Mutations at the modelled interface between a nanobody and a UPF0033 domain-containing protein

The starting design was a 116-residue nanobody (VHH) that could not be placed reliably on its target, a UPF0033 domain-containing protein from Bacillota. All structures and binding outcomes described here were predicted by computer rather than measured.

Target sequence: MIEVDCLGEICPVPIIRIKENLKSMKSGDSIKVVTDHSCTQQSVMDFFKNKKFKVQCEEVINGVWEITVIKG

Starting design: QVQLVESGGGLVQPRGSLRLSCAASGFVDSIHFISWYRQAPGKEREMVSTINLRTGEINYSDSVKGRFTISRDNAKNTVYLHMNSLKPEDTAVYYCNALIDDDSPWGQGTQVTVSS

Residues were numbered sequentially along each chain, not by an antibody scheme. All mutations were in the binder, and each mutant was compared with the baseline, the best design up to that point.

1. The p.Asp101Phe mutant was predicted to bind the target far better than the starting design. With aspartate at this position in the CDR3 loop, the binder had no dependable orientation. The new phenylalanine settled among target Leu22, Phe47, Phe48, Lys51 and Phe53. This largely nonpolar patch probably suited an aromatic ring better than a carboxylate, which is costly to remove from water. The mutant became the baseline.

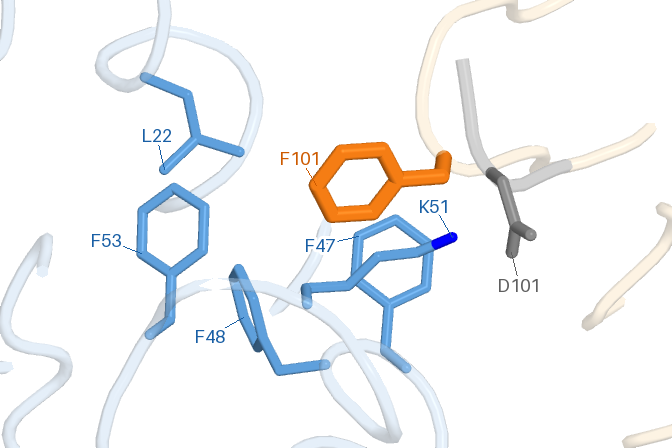
Binder p.Asp101Phe, with the old side chain in gray, the new one in orange, and target Leu22, Phe47, Phe48, Lys51 and Phe53 in blue. These views use one predicted model apiece and draw its polar contacts as dashes; the description keeps to bonds found in a majority of the models.

2. For p.Phe33Gln in CDR1, predicted binding deteriorated sharply. Phenylalanine had rested against target Cys11, Pro12, Ile15 and Ser43, whereas glutamine only grazed the last three. Binder His32 also lost its packing against target Asp46, and binder framework residue Met47 lost target Pro12 and Val13. A flexible, polar amide was apparently a poor substitute for a broad ring, and the mutation was dropped.

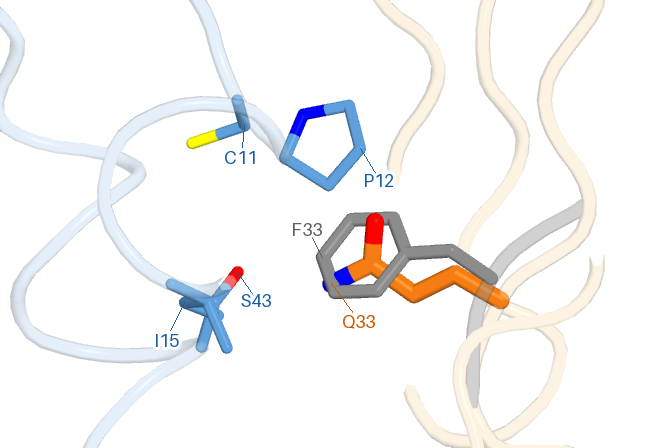
Binder p.Phe33Gln beside target Cys11, Pro12, Ile15 and Ser43.

3. Together, p.Asp29Glu, p.Glu57Tyr and p.Ile100Leu made little difference to predicted binding. Binder position 29 in CDR1 had no steady target contact with either residue, and position 57 in CDR2 lay against target Cys39 with both. Binder position 100 kept its backbone hydrogen bond to target Lys19, an interaction that need not depend on the side chain. Packing was lost between binder Met47 and target Val13, and between binder Leu99 and target Pro12. The baseline was unchanged.

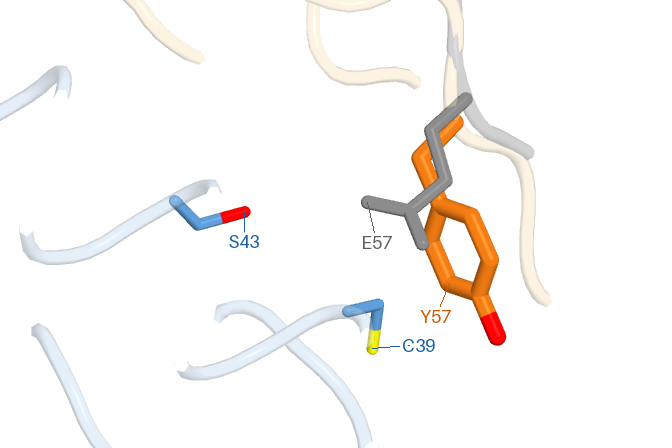
Binder p.Glu57Tyr beside target Cys39 and Ser43.

4. The mutant carrying p.Phe33Trp, p.Leu53Met and p.Phe101Asp was predicted to bind far worse. Binder Asp101 formed a salt bridge with target Lys51 but left the rest of the nonpolar patch. Binder Trp33 kept only target Cys11 and Pro12, and position 53 in CDR2 had no steady contact before or after. Despite some gains elsewhere, binder His32 and Arg54 both lost their hold on target Asp46. Removal of the ring at binder position 101 was a plausible cause, though not isolated here. None of the mutations was kept.

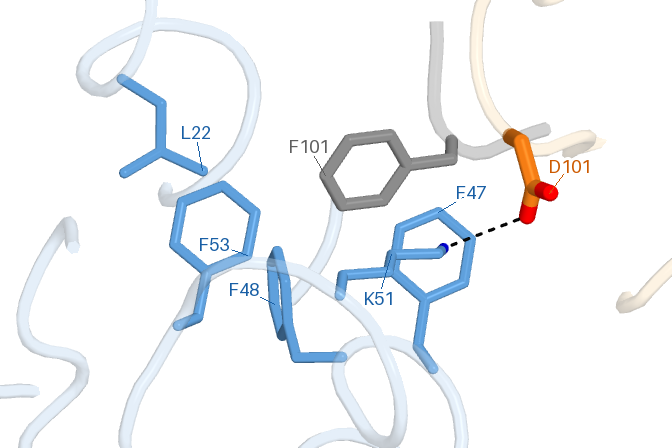
Binder p.Phe101Asp with target Leu22, Phe47, Phe48, Lys51 and Phe53.

5. With p.Leu99Trp, p.Ile100Val and p.Asp102Asn in CDR3, predicted binding deteriorated greatly. In the baseline, binder Leu99 had nestled against target Pro12, Ile15, Ile16 and Phe47, while target Lys19 hydrogen-bonded to the backbone of binder Ile100 and brushed binder Asp102. The mutant could not be positioned reliably. Tryptophan may have been too bulky for the space leucine had filled, but the other mutations could also have contributed. The baseline stood.

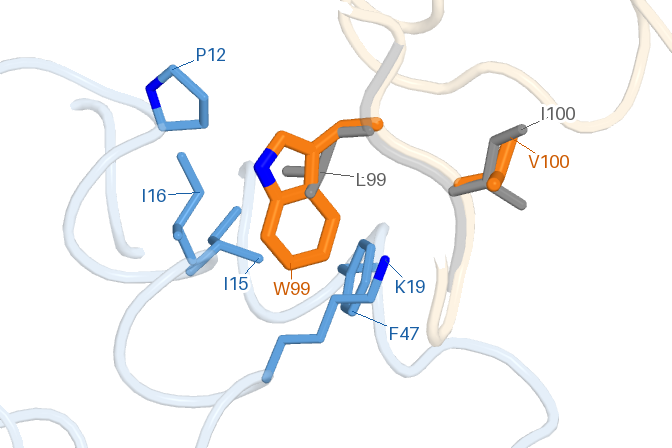
Binder p.Leu99Trp and p.Ile100Val overlaid on the baseline pose, with target Pro12, Ile15, Ile16, Lys19 and Phe47.

6. The combination of p.Ser35Leu, p.Thr55Phe and p.Glu57Tyr made the nanobody a better predicted binder. In CDR1, Leu35 packed against target Pro12, which serine had scarcely reached. In CDR2, Phe55 covered target Gln42 and Asp46, where threonine had only skimmed the former. Binder Tyr57 kept target Cys39 and added packing and a hydrogen bond with target Gln42. Binder Thr50 gained a hydrogen bond to the backbone of target Cys11, although binder Met47 lost target Pro12. The larger side chains probably filled gaps at the interface, but none could be credited alone. All three entered the baseline.

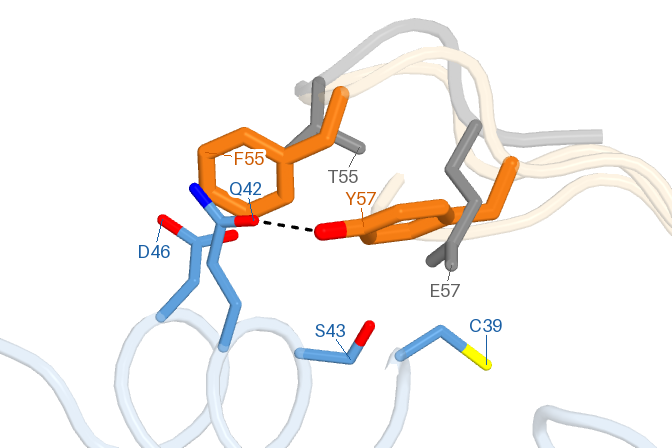
Binder p.Glu57Tyr and p.Thr55Phe with target Cys39, Gln42, Ser43 and Asp46.

7. The mutant combining p.His32Leu, p.Phe55Leu and p.Asn59Tyr was predicted to bind worse. In CDR1, Leu32 still touched target Phe47 but lacked histidine's packing and hydrogen bond with target Asp46. In CDR2, Leu55 retained target Gln42 and Asp46, and Tyr59 retained target Ile10. Contacts shifted around binder Phe33 and in CDR3, and binder Thr50 lost its bond to target Cys11. Depriving the target aspartate of a polar partner may have mattered, although this was not tested alone. The mutations were discarded.

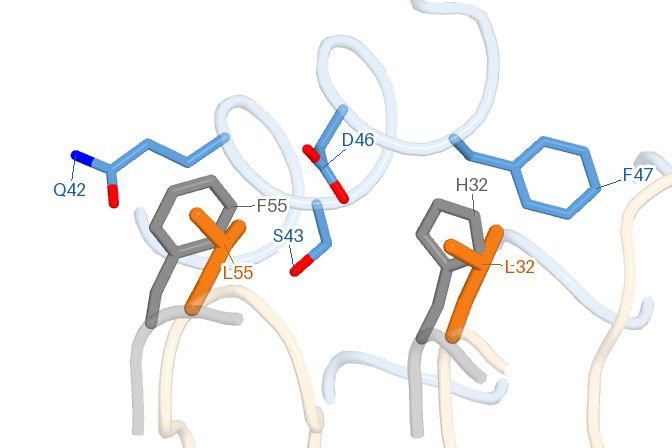
Binder p.Phe55Leu and p.His32Leu with target Gln42, Ser43, Asp46 and Phe47.

8. For p.Phe33Trp alone, predicted binding improved. Tryptophan lay against target Cys11, Pro12 and Ser43, as phenylalanine had in this baseline. Binder Asn59 gained packing against target Cys11, while binder Asn52 lost a hydrogen bond to target Ser43. The contacts offered no clear explanation, though the wider indole ring may have covered the same surface more fully. The mutation, previously discarded as part of mutant 4, joined the baseline.

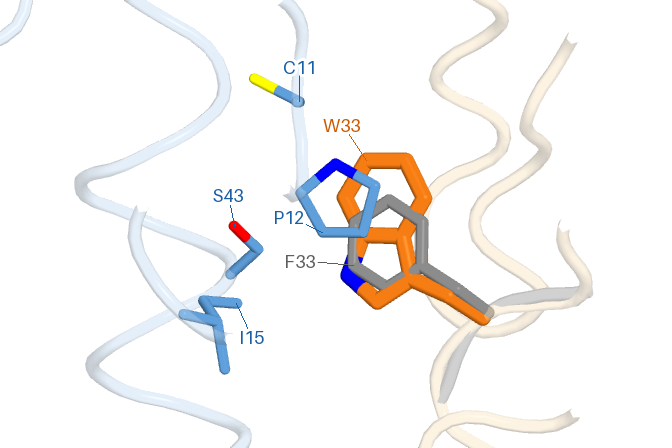
Binder p.Phe33Trp beside target Cys11, Pro12, Ile15 and Ser43.

9. The p.Phe55Leu mutation left predicted binding about the same. Phenylalanine had contacted target Gln42 and Asp46, and leucine contacted target Gln42 and Ser43. An aliphatic side chain thus seemed able to lie along this polar stretch of helix about as well as a ring. The baseline kept Phe55.

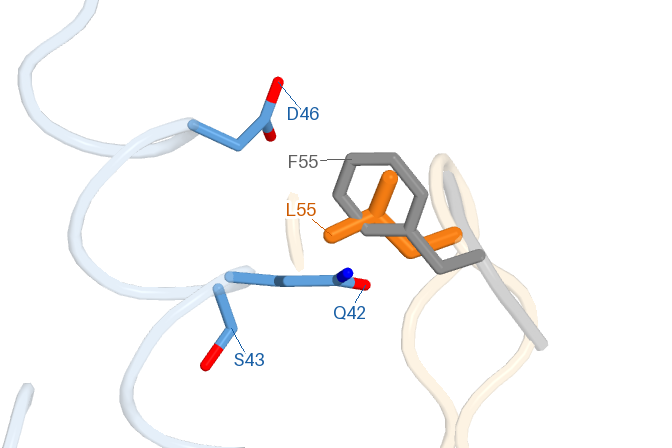
Binder p.Phe55Leu beside target Gln42, Ser43 and Asp46.

10. The mutant with p.Trp33Phe, p.Arg54Lys and p.Phe101Glu was predicted to bind far worse. Binder Glu101 exchanged the whole nonpolar patch for a hydrogen bond to target Asn50. In CDR2, Lys54 touched target Asp46 without arginine's salt bridge. Binder Phe33 kept tryptophan's partners and added target Ile15, but reversed a favorable mutation. Several costs may have accumulated, and the mutant was set aside.

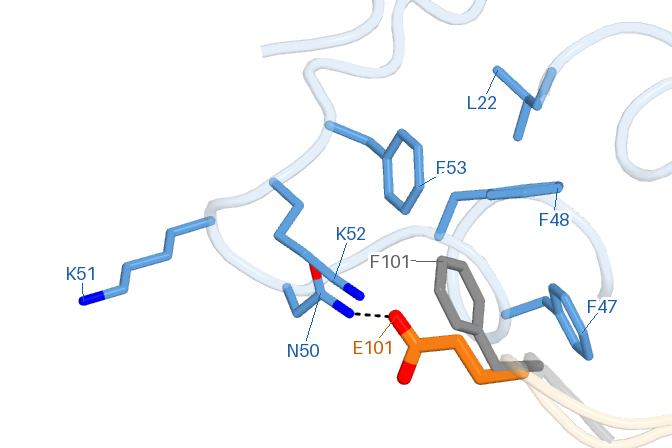
Binder p.Phe101Glu with target Leu22, Phe47, Phe48, Asn50, Lys51, Lys52 and Phe53.

11. With p.Phe101Asp alone, predicted binding fell steeply. In place of the ring's packing against target Leu22, Phe47, Phe48, Lys51 and Phe53, aspartate made only glancing contact with target Lys19 and Phe47. This single reversal was enough for a large loss, supporting the view that the ring served as a hydrophobic anchor. Binder Phe101 was retained.

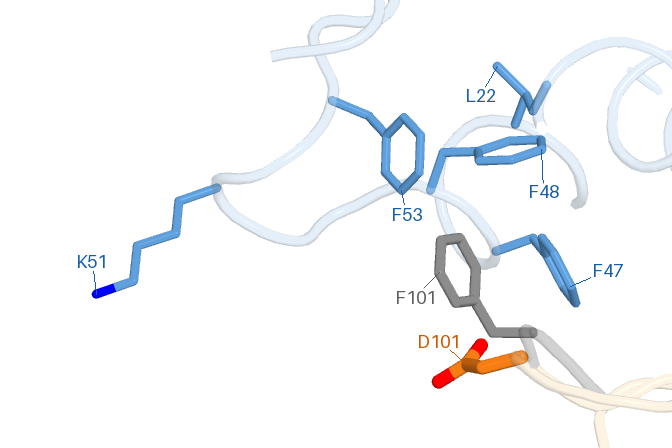
Binder p.Phe101Asp beside target Leu22, Phe47, Phe48, Lys51 and Phe53.

12. Introducing p.Leu99Thr, p.Asp103Gln and p.Ser104Val into CDR3 made predicted binding far worse, and left the binder without a reliable placement. Previously, binder Leu99 had occupied the nonpolar surface around target Ile15 and Ile16, while target Lys19 had bonded to the backbone of binder Asp103 and lightly touched binder Ser104. The shorter, more polar threonine may have covered that surface poorly, though its effect could not be separated from the others. The baseline was unchanged.

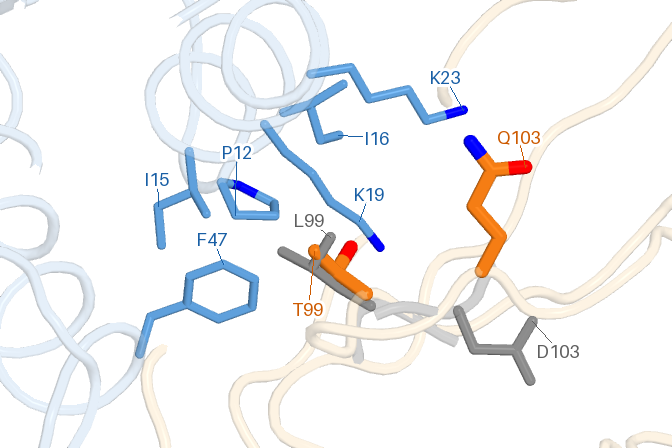
Binder p.Leu99Thr and p.Asp103Gln overlaid on the baseline pose, with target Pro12, Ile15, Ile16, Lys19, Lys23 and Phe47.

13. The p.Phe101Glu mutant was predicted to bind worse. Glutamate again gave up the nonpolar patch for a hydrogen bond to target Asn50. Binder Arg54 came close to the like charge of target Lys49, and binder Asn59 lost its hydrogen bond to the backbone of target Cys11. The penalty was milder than with aspartate, perhaps because the longer side chain could reach a polar partner. The mutation was not kept.

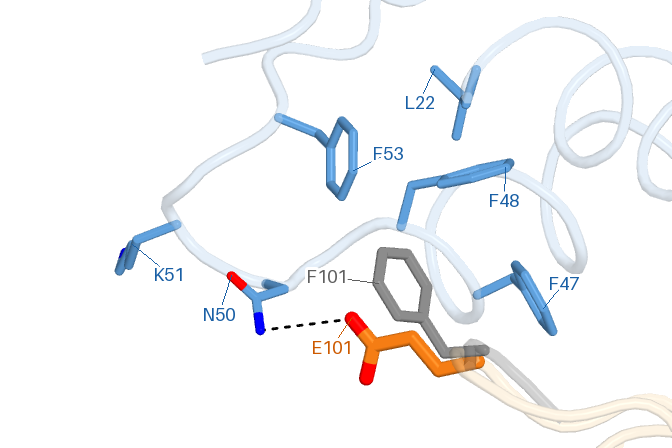
Binder p.Phe101Glu beside target Leu22, Phe47, Phe48, Asn50, Lys51 and Phe53.

14. For p.Leu35Phe, predicted binding deteriorated severely. The ring kept leucine's contact with target Pro12 and also reached target Ile16. However, binder Trp33 lost target Ser43, binder Met47 lost target Val13, and binder Thr50 lost its hydrogen bond to target Cys11. The extra bulk probably pushed neighboring parts of the interface apart, outweighing the local gain. Leu35 stayed in the baseline.

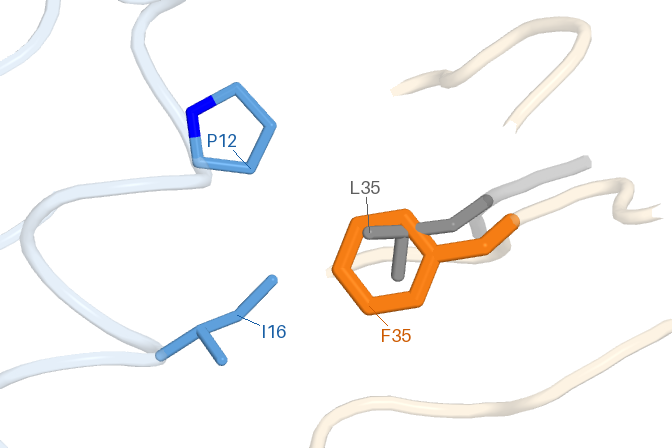
Binder p.Leu35Phe beside target Pro12 and Ile16.

15. The p.Leu99Pro mutation made the nanobody a far worse predicted binder. Leucine had spanned target Pro12, Ile15, Ile16 and Phe47, whereas proline met only target Lys19. A new backbone hydrogen bond between binder Phe101 and target Lys19 did not compensate. Lost hydrophobic packing was the likely cause, and proline's constrained backbone may also have reshaped CDR3. The mutation was dropped.

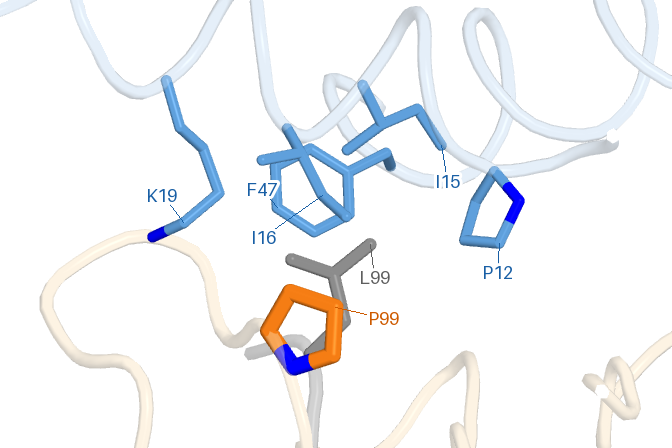
Binder p.Leu99Pro with target Pro12, Ile15, Ile16, Lys19 and Phe47.

16. The p.Arg54Thr mutant was predicted to bind about as well as the baseline. Threonine replaced arginine's salt bridge to target Asp46 with a hydrogen bond to the same residue, suggesting that a neutral polar partner could suffice here. The baseline kept Arg54.

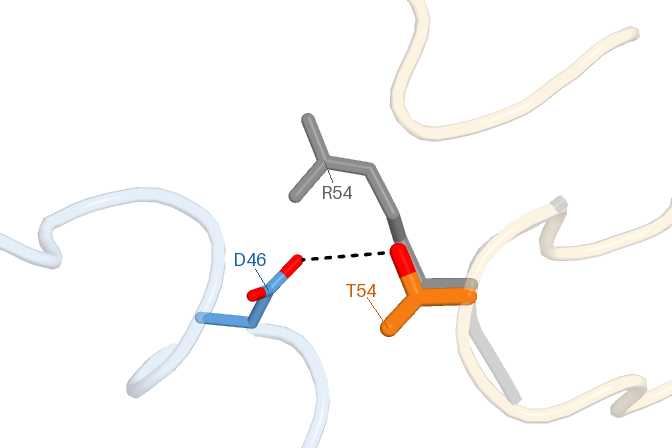
Binder p.Arg54Thr beside target Asp46.

17. With p.Leu35Glu, p.Asn52His and p.Ile100Glu, predicted binding worsened greatly, and no dependable pose emerged. In the baseline, binder Leu35 had covered target Pro12, binder Asn52 in CDR2 had grazed target Ser43, and the backbone of binder Ile100 had bonded to target Lys19. Placing a charge against the nonpolar proline was a plausible cause, but the mutations were not tested separately. None was carried forward.

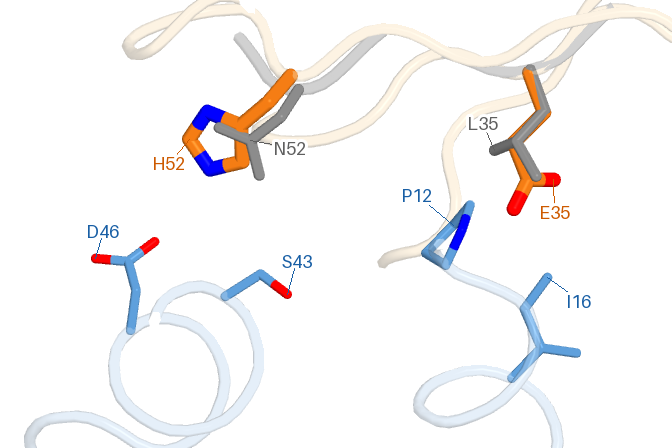
Binder p.Leu35Glu and p.Asn52His overlaid on the baseline pose, with target Pro12, Ile16, Ser43 and Asp46.

The best design overall was mutant 8, which differed from the start by p.Phe33Trp, p.Ser35Leu, p.Thr55Phe, p.Glu57Tyr and p.Asp101Phe. It had a confidently modelled interface and was predicted to bind far better than the starting design.

Final design: QVQLVESGGGLVQPRGSLRLSCAASGFVDSIHWILWYRQAPGKEREMVSTINLRFGYINYSDSVKGRFTISRDNAKNTVYLHMNSLKPEDTAVYYCNALIFDDSPWGQGTQVTVSS

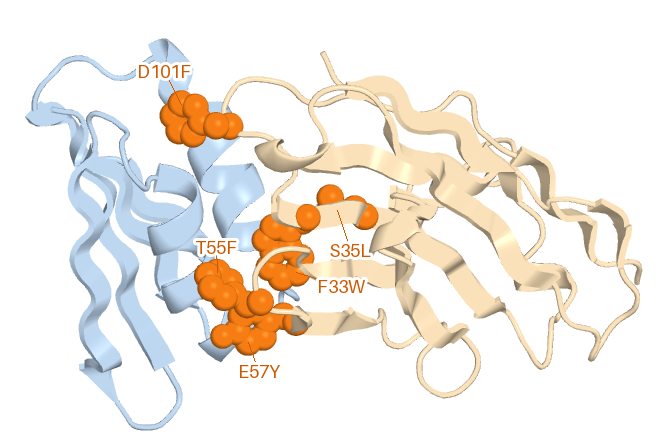
The final complex, with the target in pale blue, the binder in pale orange and the side chains that differ from the start as orange spheres.

Against this target, the predictions favored two hydrophobic anchors in CDR3: phenylalanine at position 101, on the patch around target Leu22, Phe47, Phe48 and Phe53, and leucine at 99, against target Pro12, Ile15, Ile16 and Phe47. Around target Pro12, they favored a large aromatic residue at binder position 33, with tryptophan ahead of phenylalanine, and a medium-sized nonpolar one such as leucine at 35.

The favored design surrounded this core with polar contacts. Binder His32 and Arg54 engaged target Asp46, binder Thr50 and Asn59 bonded to the backbone of target Cys11, binder Tyr57 bonded to target Gln42, and the CDR3 backbone met target Lys19, although their individual contributions were not established. Threonine at binder position 54 and leucine at 55 were each tolerated. The predictions argued against an acidic residue at binder position 101, glutamine at 33, phenylalanine at 35 and proline at 99. On the weaker evidence of combined mutations, they also disfavored tryptophan or threonine at 99, glutamate at 35 and leucine at 32.